The target is an archaeal hemerythrin-like domain-containing protein. Its binding site is mostly helical, with some adjoining loop residues, and the binder is a nanobody (VHH).

Target sequence: MSLVELTEEQKQEHRVIEEALNILDRISGRLENDRNVDPEIIRKTLDFLRTFADKCHHGKEQDLLFAALEIKGMSRKESPIGLLVREHEIARNYIQNMERALKDYKMGDETADKDIVQNACMYIELLRQHIDKEDDLLYPMAEKNLSNTEKKEILDAYDRFESEIIGEGVHERYHQMIEDLKTRIE

Starting nanobody: QVQLQESGGGLVQAGGSLRLSCAASGNSISGYVMGWYRQAPGKEREFVAGILAFGITLYADSVKGRFTISRDNAKNTVYLQMNSLKPEDTAVYYCAVGEGGGSFDFDDDSYWGQGTQVTVSS

Co-folded model of the target and the binder:
Amino acid sequence: MSLVELTEEQKQEHRVIEEALNILDRISGRLENDRNVDPEIIRKTLDFLRTFADKCHHGKEQDLLFAALEIKGMSRKESPIGLLVREHEIARNYIQNMERALKDYKMGDETADKDIVQNACMYIELLRQHIDKEDDLLYPMAEKNLSNTEKKEILDAYDRFESEIIGEGVHERYHQMIEDLKTRIE
Amino acid sequence: QVQLQESGGGLVQAGGSLRLSCAASGNSISGYVMGWYRQAPGKEREFVAGILAFGITLYADSVKGRFTISRDNAKNTVYLQMNSLKPEDTAVYYCAVGEGGGSFDFDDDSYWGQGTQVTVSS
């Protein structure tokens, strides 16, 4: 019998998301100091957050992990799931706000950089705390409350989610994107 | 609001089979999280089987290998095929639907069917 570690994959994704938060923080710092930031760097960082973090990572959680826990009796009111789902929605709104501000920034709007910075700061603070709650509270509950067979089914479903919902090879491409962005925003 | 009605319960001898149906009305159940639960007299309602996104199925250990959950989106119906029935499977069986794309609110009776009795004689 092998031990199935369902949440290790999600924790590894958190480390990549945290790298993106560091990149976003450095973008914000440059904008606050009146330094020009290549809009393409901002666009790629936001694309990562929208696709990898929100559509893929949070989507896998809500449609697969949280759903499995809820169907087995873990209520939204008596567990962290309700709060975490609301935080996904709030995070999505910050991404949308930054995407709108980037459009204005490209057109030379002098206040767009302040909008990017404000939403980036709120996003970073929210996501860091969100990740801690998942790593330290929700994921241990998931490991305790799911059987090895159920964990294997969910892990297989993550692969299907990535290929069918996000697209073949896309998840892996975003891993490389973060590494490239780290060198460009030094 | 999805409304659920269970059917297919009855009396069956041990070793026999039954197929439960959960017909949904009001909204399509395509893509929703659906589950079967059961409650024996004097016991708490317990999870039996569930069907999630991508057709992923989950089963309680006590029924795995004997019960099969499935969904027919064209008929807006979820099924529970119960084989090799045992007296301890005797219970009222309930169907439930996940709120808003997958979440369950067990405190809200509107997400549950009325139940169908399954009795397995020795």

Numbering is sequential along each chain, not by an antibody scheme. All structures and binding outcomes here are computed predictions, not measurements. Each design mutates the reference, meaning the best design so far, and is compared with it.

## Design 1

Problem: Is F54S, in CDR2, predicted to favour binding or disfavour it?

Solution: It disfavours it. Binder Phe54 packs against target Leu64, Arg160, Phe161 and Ile165, and its backbone hydrogen-bonds to Arg160. Serine only grazes Leu64, and a backbone hydrogen bond from binder Phe104 to target Glu70 also disappears. A small polar group probably cannot replace the ring's broad nonpolar surface. The starting nanobody remains the reference.

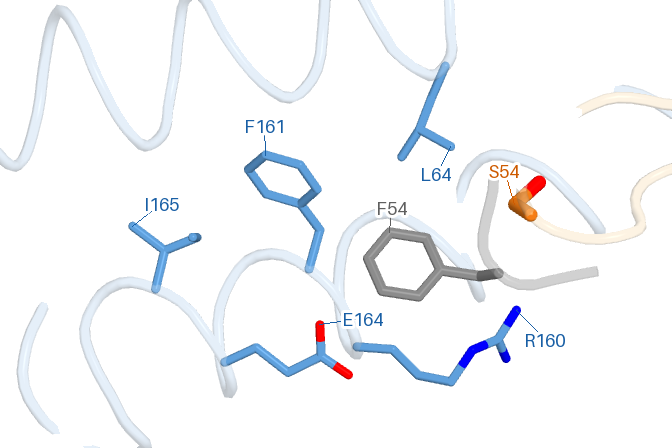
F54S near target Leu64, Arg160, Phe161, Glu164 and Ile165, with the old side chain gray, the new one orange and target residues blue. In every panel, a dashed line is a polar contact in that particular model; the text counts only contacts that most of the models share.

## Design 2

Problem: Is V33T, in CDR1, bad news for predicted binding?

Solution: No, it is neither good nor bad. Valine and threonine both rest against target Ile71. Their similar branched shapes may explain why the hydroxyl is tolerated. The reference keeps valine.

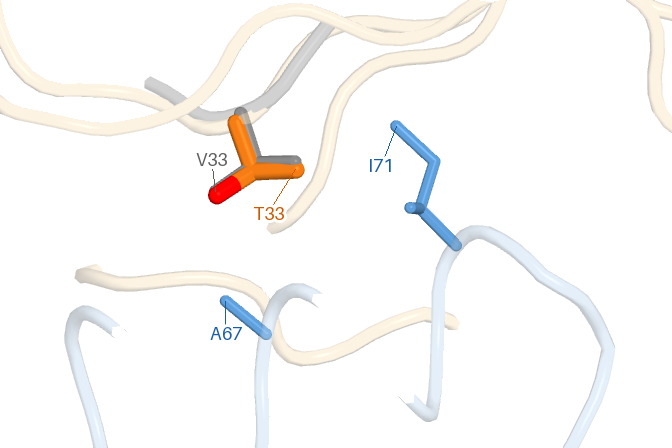
V33T beside target Ala67 and Ile71.

## Design 3

Problem: A colleague expects the CDR2 mutation L58R to bind more poorly than the reference. Does the prediction agree?

Solution: Yes, and by a wide margin. Binder Leu58 lies against target Ala68 and Glu150, whereas the arginine variant cannot be placed on the target with confidence. A nearby glutamate might seem to invite a positive charge, but this spot appears to need compact nonpolar packing. Leucine stays.

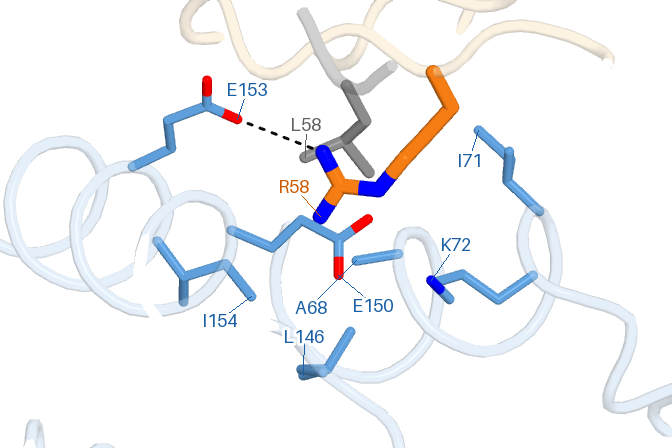
L58R among target Ala68, Ile71, Lys72, Leu146, Glu150, Glu153 and Ile154.

## Design 4

Problem: Is A53I, in CDR2, a neutral change for predicted binding?

Solution: No, it is beneficial. Binder Ala53 only brushes target Asp63 and Leu64. Isoleucine packs against Leu64, while neighbouring binder Phe54 gives up its own contact there. The longer hydrophobic side chain plausibly fills space that alanine leaves open. A53I enters the reference.

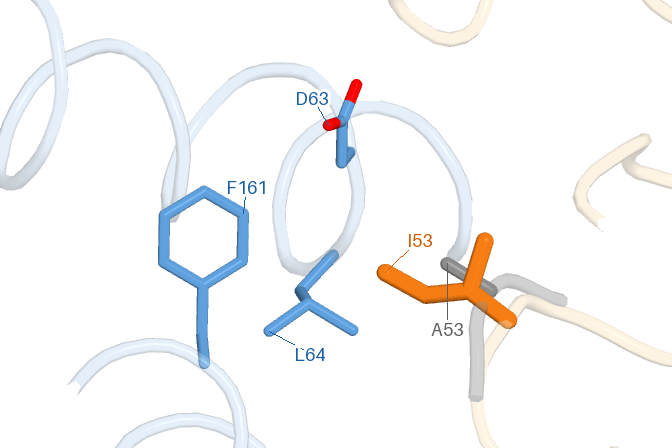
A53I beside target Asp63, Leu64 and Phe161.

## Design 5

Problem: Evaluate the effect of I53V + F54K + T57P, all in CDR2, on predicted affinity.

Solution: It drops sharply, and no reliable binding arrangement emerges. In the reference, binder Ile53 meets target Leu64, Phe54 lies on Ala157, Arg160 and Phe161, and Thr57 skims Glu153. Valine shortens one contact, lysine replaces a ring with a charge near Arg160, and proline constrains the backbone. Any of these could contribute, and none is carried forward.

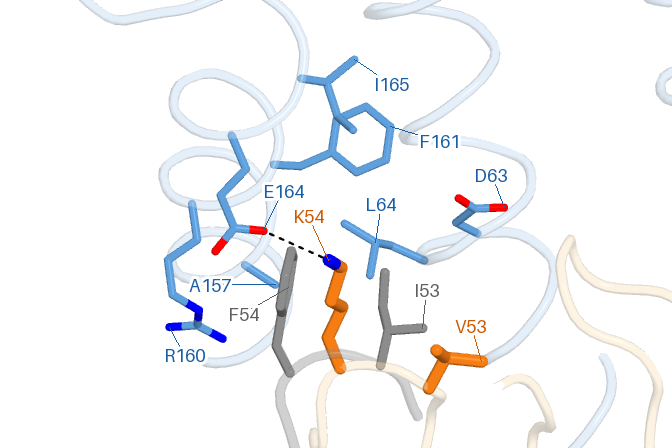
F54K + I53V, with target Asp63, Leu64, Ala157, Arg160, Phe161, Glu164 and Ile165.

## Design 6

Problem: Does the prediction for F104K, in CDR3, favour binding or disfavour it?

Solution: It disfavours it. Binder Phe104 packs against target Ile71, but lysine finds no lasting contact. A flexible, charged side chain is probably a poor substitute for a ring beside this hydrophobic residue. Phenylalanine stays.

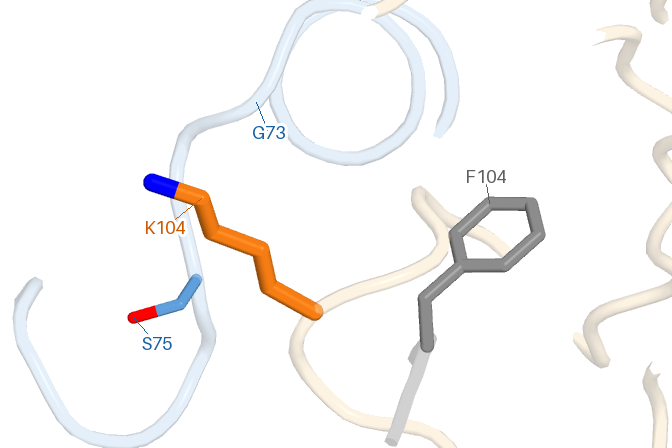
F104K near target Gly73 and Ser75, with the old binder laid onto the new pose.

## Design 7

Problem: Would I53W, in CDR2, be bad news for modelled binding?

Solution: Yes, it would. Tryptophan trades isoleucine's packing on target Leu64 for glancing contact with Asp63 and Leu64, and binder Phe54 returns to Leu64. The smaller alanine and larger tryptophan both trail isoleucine, suggesting that fit matters more than bulk. Ile53 is retained.

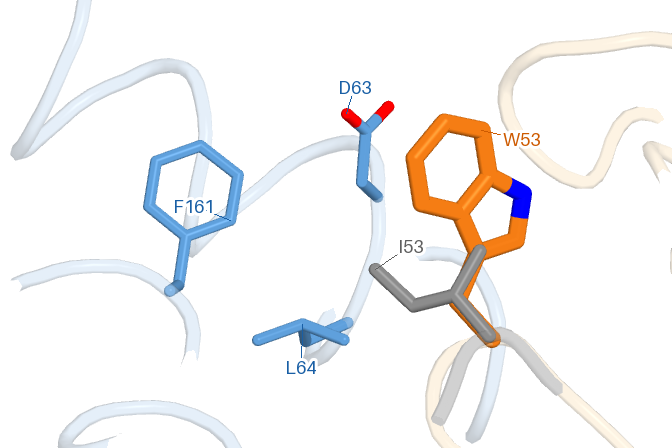
I53W beside target Asp63, Leu64 and Phe161.

## Design 8

Problem: Is it true, as a colleague thinks, that the CDR2 mutation Y59P lowers predicted affinity?

Solution: Yes, the colleague's guess matches the prediction. Binder Tyr59 lightly touches target Lys72 and Glu150, and proline grazes only Glu150. So small a contact change explains little. Proline restricts the backbone and lacks an amide hydrogen, which may disturb the strand next to binder Leu58. The reference is unchanged.

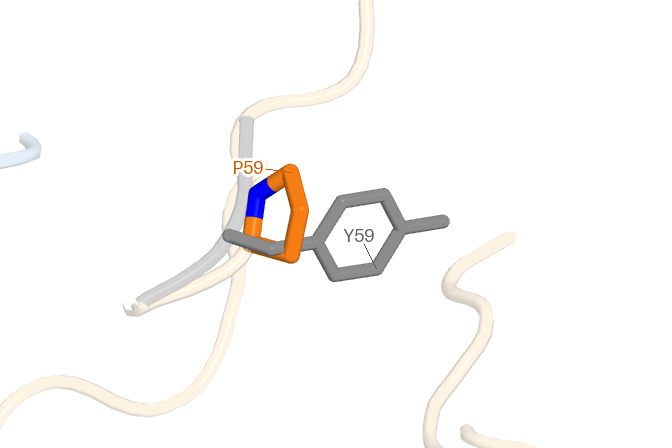
Y59P, with no target residue close enough to be drawn.

## Design 9

Problem: Is I56V, in CDR2, neutral as far as predicted binding goes?

Solution: No, it helps. Binder Ile56 contacts target Glu153 and Ala157, and valine keeps only Glu153. Elsewhere, however, binder Leu52 gains packing on target Leu64, and binder Ile53 on target Asp63. Trimming one carbon may let the loop settle more snugly. I56V joins A53I in the reference.

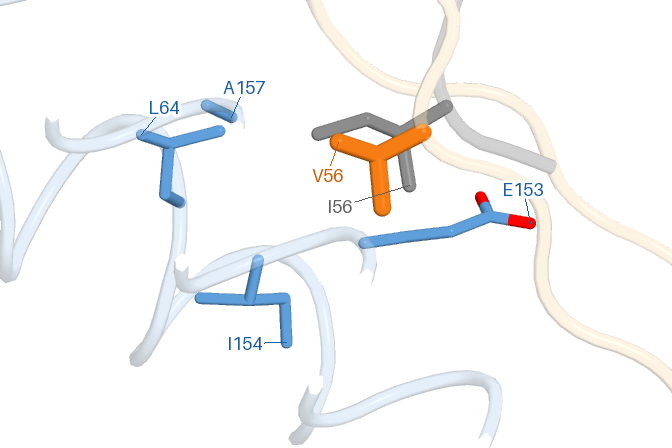
I56V with target Leu64, Glu153, Ile154 and Ala157.

## Design 10

Problem: Evaluate how M34A + F54Y + D108E, in CDR1, CDR2 and CDR3 respectively, affects predicted affinity.

Solution: It increases. Binder Tyr54 preserves phenylalanine's packing on target Ala157, Arg160, Phe161 and Glu164, loses Ile165, and adds a hydrogen bond to Glu164. Binder Ala34, like the methionine before it, only skims target Ile71. Binder Glu108 brushes target Lys77, where aspartate had no stable contact, and binder Ile53 loses its packing on target Asp63.

Tyrosine's ring and hydroxyl suit this mixed nonpolar and acidic patch, but no design separates the three contributions. All three mutations enter the reference.

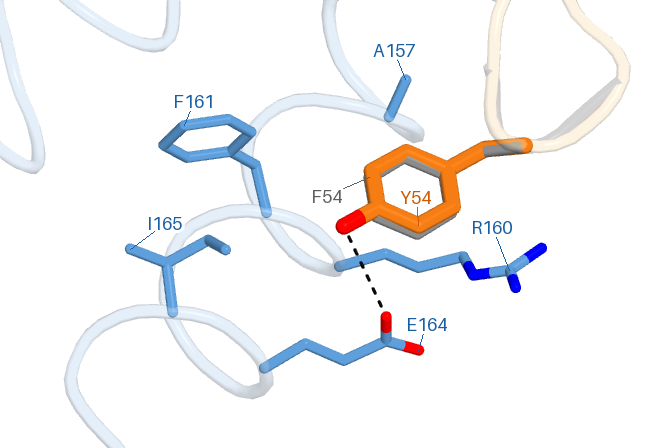
F54Y against target Ala157, Arg160, Phe161, Glu164 and Ile165.

## Design 11

Problem: On this updated reference, is L58R in CDR2 predicted to favour binding or disfavour it?

Solution: It strongly disfavours it. Binder Leu58 now packs against target Ala68, Lys72 and Glu150. Arginine holds no consistent contact, and the nanobody docks differently. The same result on two backgrounds suggests that this spot accommodates a long, charged side chain poorly. Leucine stays.

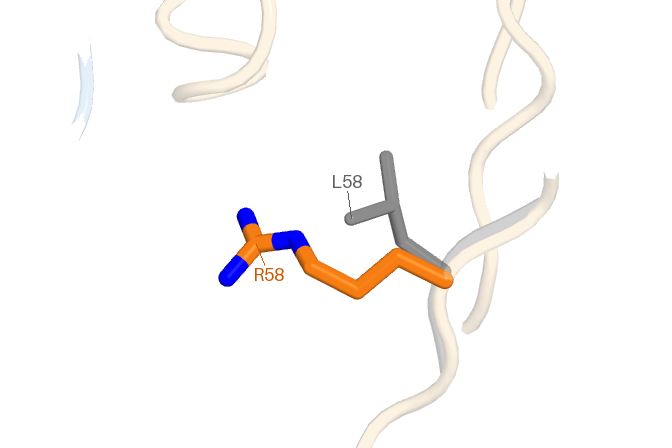
L58R, with the old binder laid onto the new pose and no target residue near enough to draw.

## Design 12

Problem: Is L58N, at the same position, bad news for predicted binding?

Solution: Yes, very bad news. Asparagine keeps none of leucine's contacts with target Ala68, Lys72 and Glu150, and the binding arrangement changes again. It is uncharged and close to leucine in size, so length and charge cannot be the whole story. What arginine and asparagine both seem to lack is leucine's hydrophobic tip. The reference keeps Leu58.

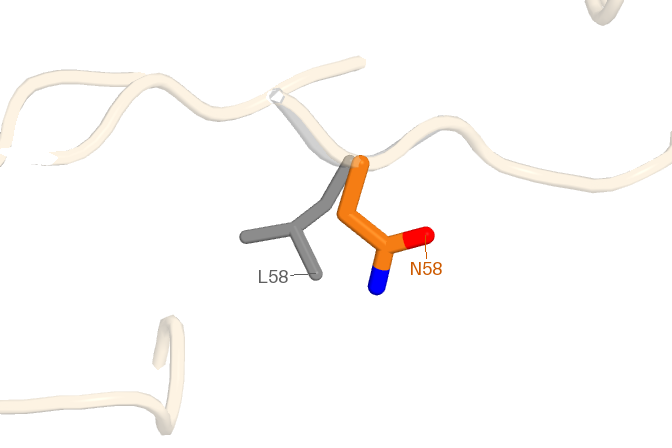
L58N, with the old binder laid onto the new pose and no target residue within drawing range.

## Design 13

Problem: A colleague thinks G50F + Y54R + Y59L, in CDR2, binds more poorly than the reference. Is that the prediction?

Solution: Yes, far more poorly, and in a different pose. Binder Gly50 grazes target Ile71, whereas Phe50 packs on Leu137. Binder Arg54 forms salt bridges with target Asp132 and Asp136, replacing tyrosine's contacts with Ala157, Arg160, Phe161 and Glu164. Binder Leu59 brushes target Leu83, and the backbone hydrogen bond from Tyr59 to target Glu150 is gone.

The new salt bridges apparently cannot make up for the lost interface. No single mutation can be blamed, and none is kept.

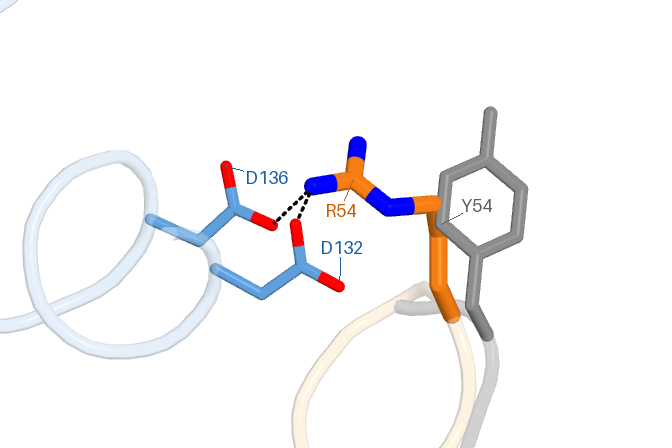
Y54R with target Asp132 and Asp136, the old binder laid onto the new pose.

## Design 14

Problem: Is G31N, in CDR1, predicted to be a neutral change?

Solution: Yes, it is neutral. Neither glycine nor asparagine makes lasting contact with the target, so the added amide presumably has little to gain or disrupt. The reference keeps glycine.

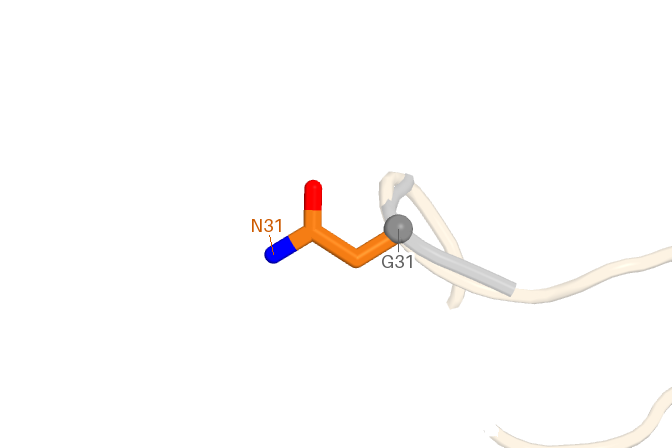
G31N, with no target residue close enough to appear.

## Design 15

Problem: Evaluate the effect of G100Y, in CDR3, on computed affinity.

Solution: There is no discernible effect. Binder Gly100 has no stable contact, while tyrosine packs against target Asp63. A ring resting on a small, charged side chain may bury too little nonpolar surface to matter. The mutation is not adopted.

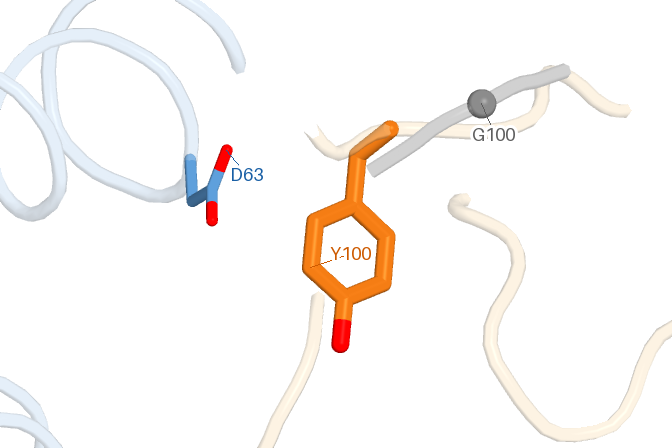
G100Y beside target Asp63.

## Design 16

Problem: Is Y59D, in CDR2, predicted to favour binding or disfavour it?

Solution: Neither, it seems. Aspartate preserves the backbone hydrogen bond to target Glu150. It also puts a negative charge near that glutamate, while binder Lys64 gains a salt bridge to Glu150, and these effects may cancel. Together with the proline result, this suggests that the backbone at position 59 matters more than the ring. Tyrosine stays.

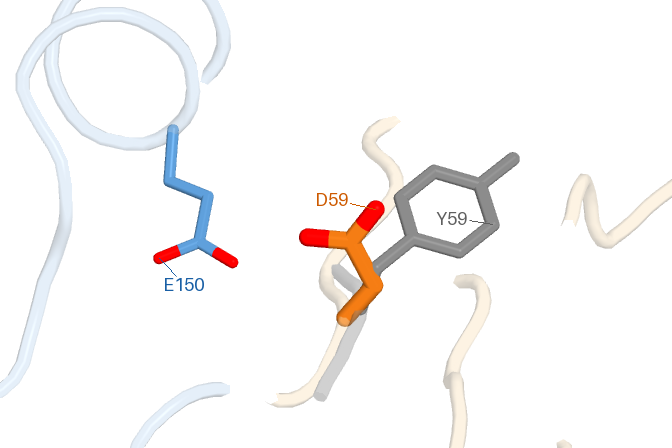
Y59D beside target Glu150.

## The final design

The best overall is design 10, carrying M34A + A53I + F54Y + I56V + D108E. It is predicted to bind far better than the starting nanobody, and its interface is modelled with confidence.

Final nanobody: QVQLQESGGGLVQAGGSLRLSCAASGNSISGYVAGWYRQAPGKEREFVAGILIYGVTLYADSVKGRFTISRDNAKNTVYLQMNSLKPEDTAVYYCAVGEGGGSFDFDEDSYWGQGTQVTVSS

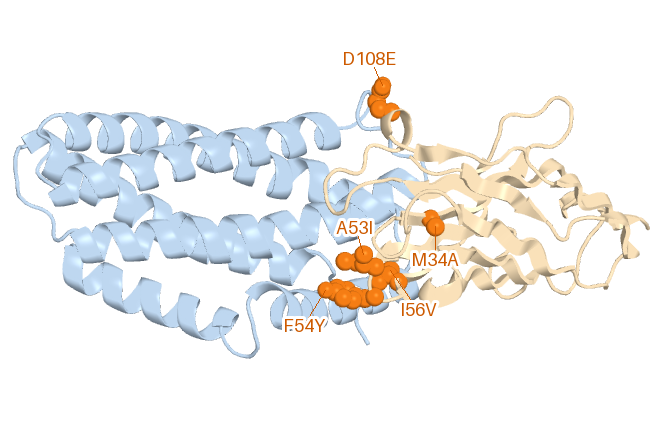
The whole final complex, with the target pale blue, the binder pale orange and side chains that differ from the start as orange spheres.

## What this target wants

The predictions favour an interface centred on CDR2. Binder position 58 is best served by hydrophobic leucine against target Ala68, Lys72 and Glu150. Position 54 suits an aromatic ring over target Ala157, Arg160 and Phe161, with tyrosine also hydrogen-bonding to Glu164. Isoleucine fits position 53 against target Leu64, alongside binder Leu52, and the smaller valine is preferred to isoleucine at 56. Binder Thr57 and the backbone of Tyr59 add hydrogen bonds to target Glu153 and Glu150, respectively.

Outside CDR2, binder Val33 and framework residues Tyr37 and Phe47 gather around target Ile71. In CDR3, phenylalanine is favoured over lysine at 104, and in the final design it packs on target Glu70 and makes a backbone hydrogen bond to Arg76.

The predictions argue against arginine or asparagine at binder position 58, serine at 54, tryptophan at 53 and proline at 59. Positions 31, 33 and 100 tolerate the mutations tried without a clear gain. Overall, well-fitted nonpolar packing is favoured, and a new contact or salt bridge does not by itself raise predicted affinity.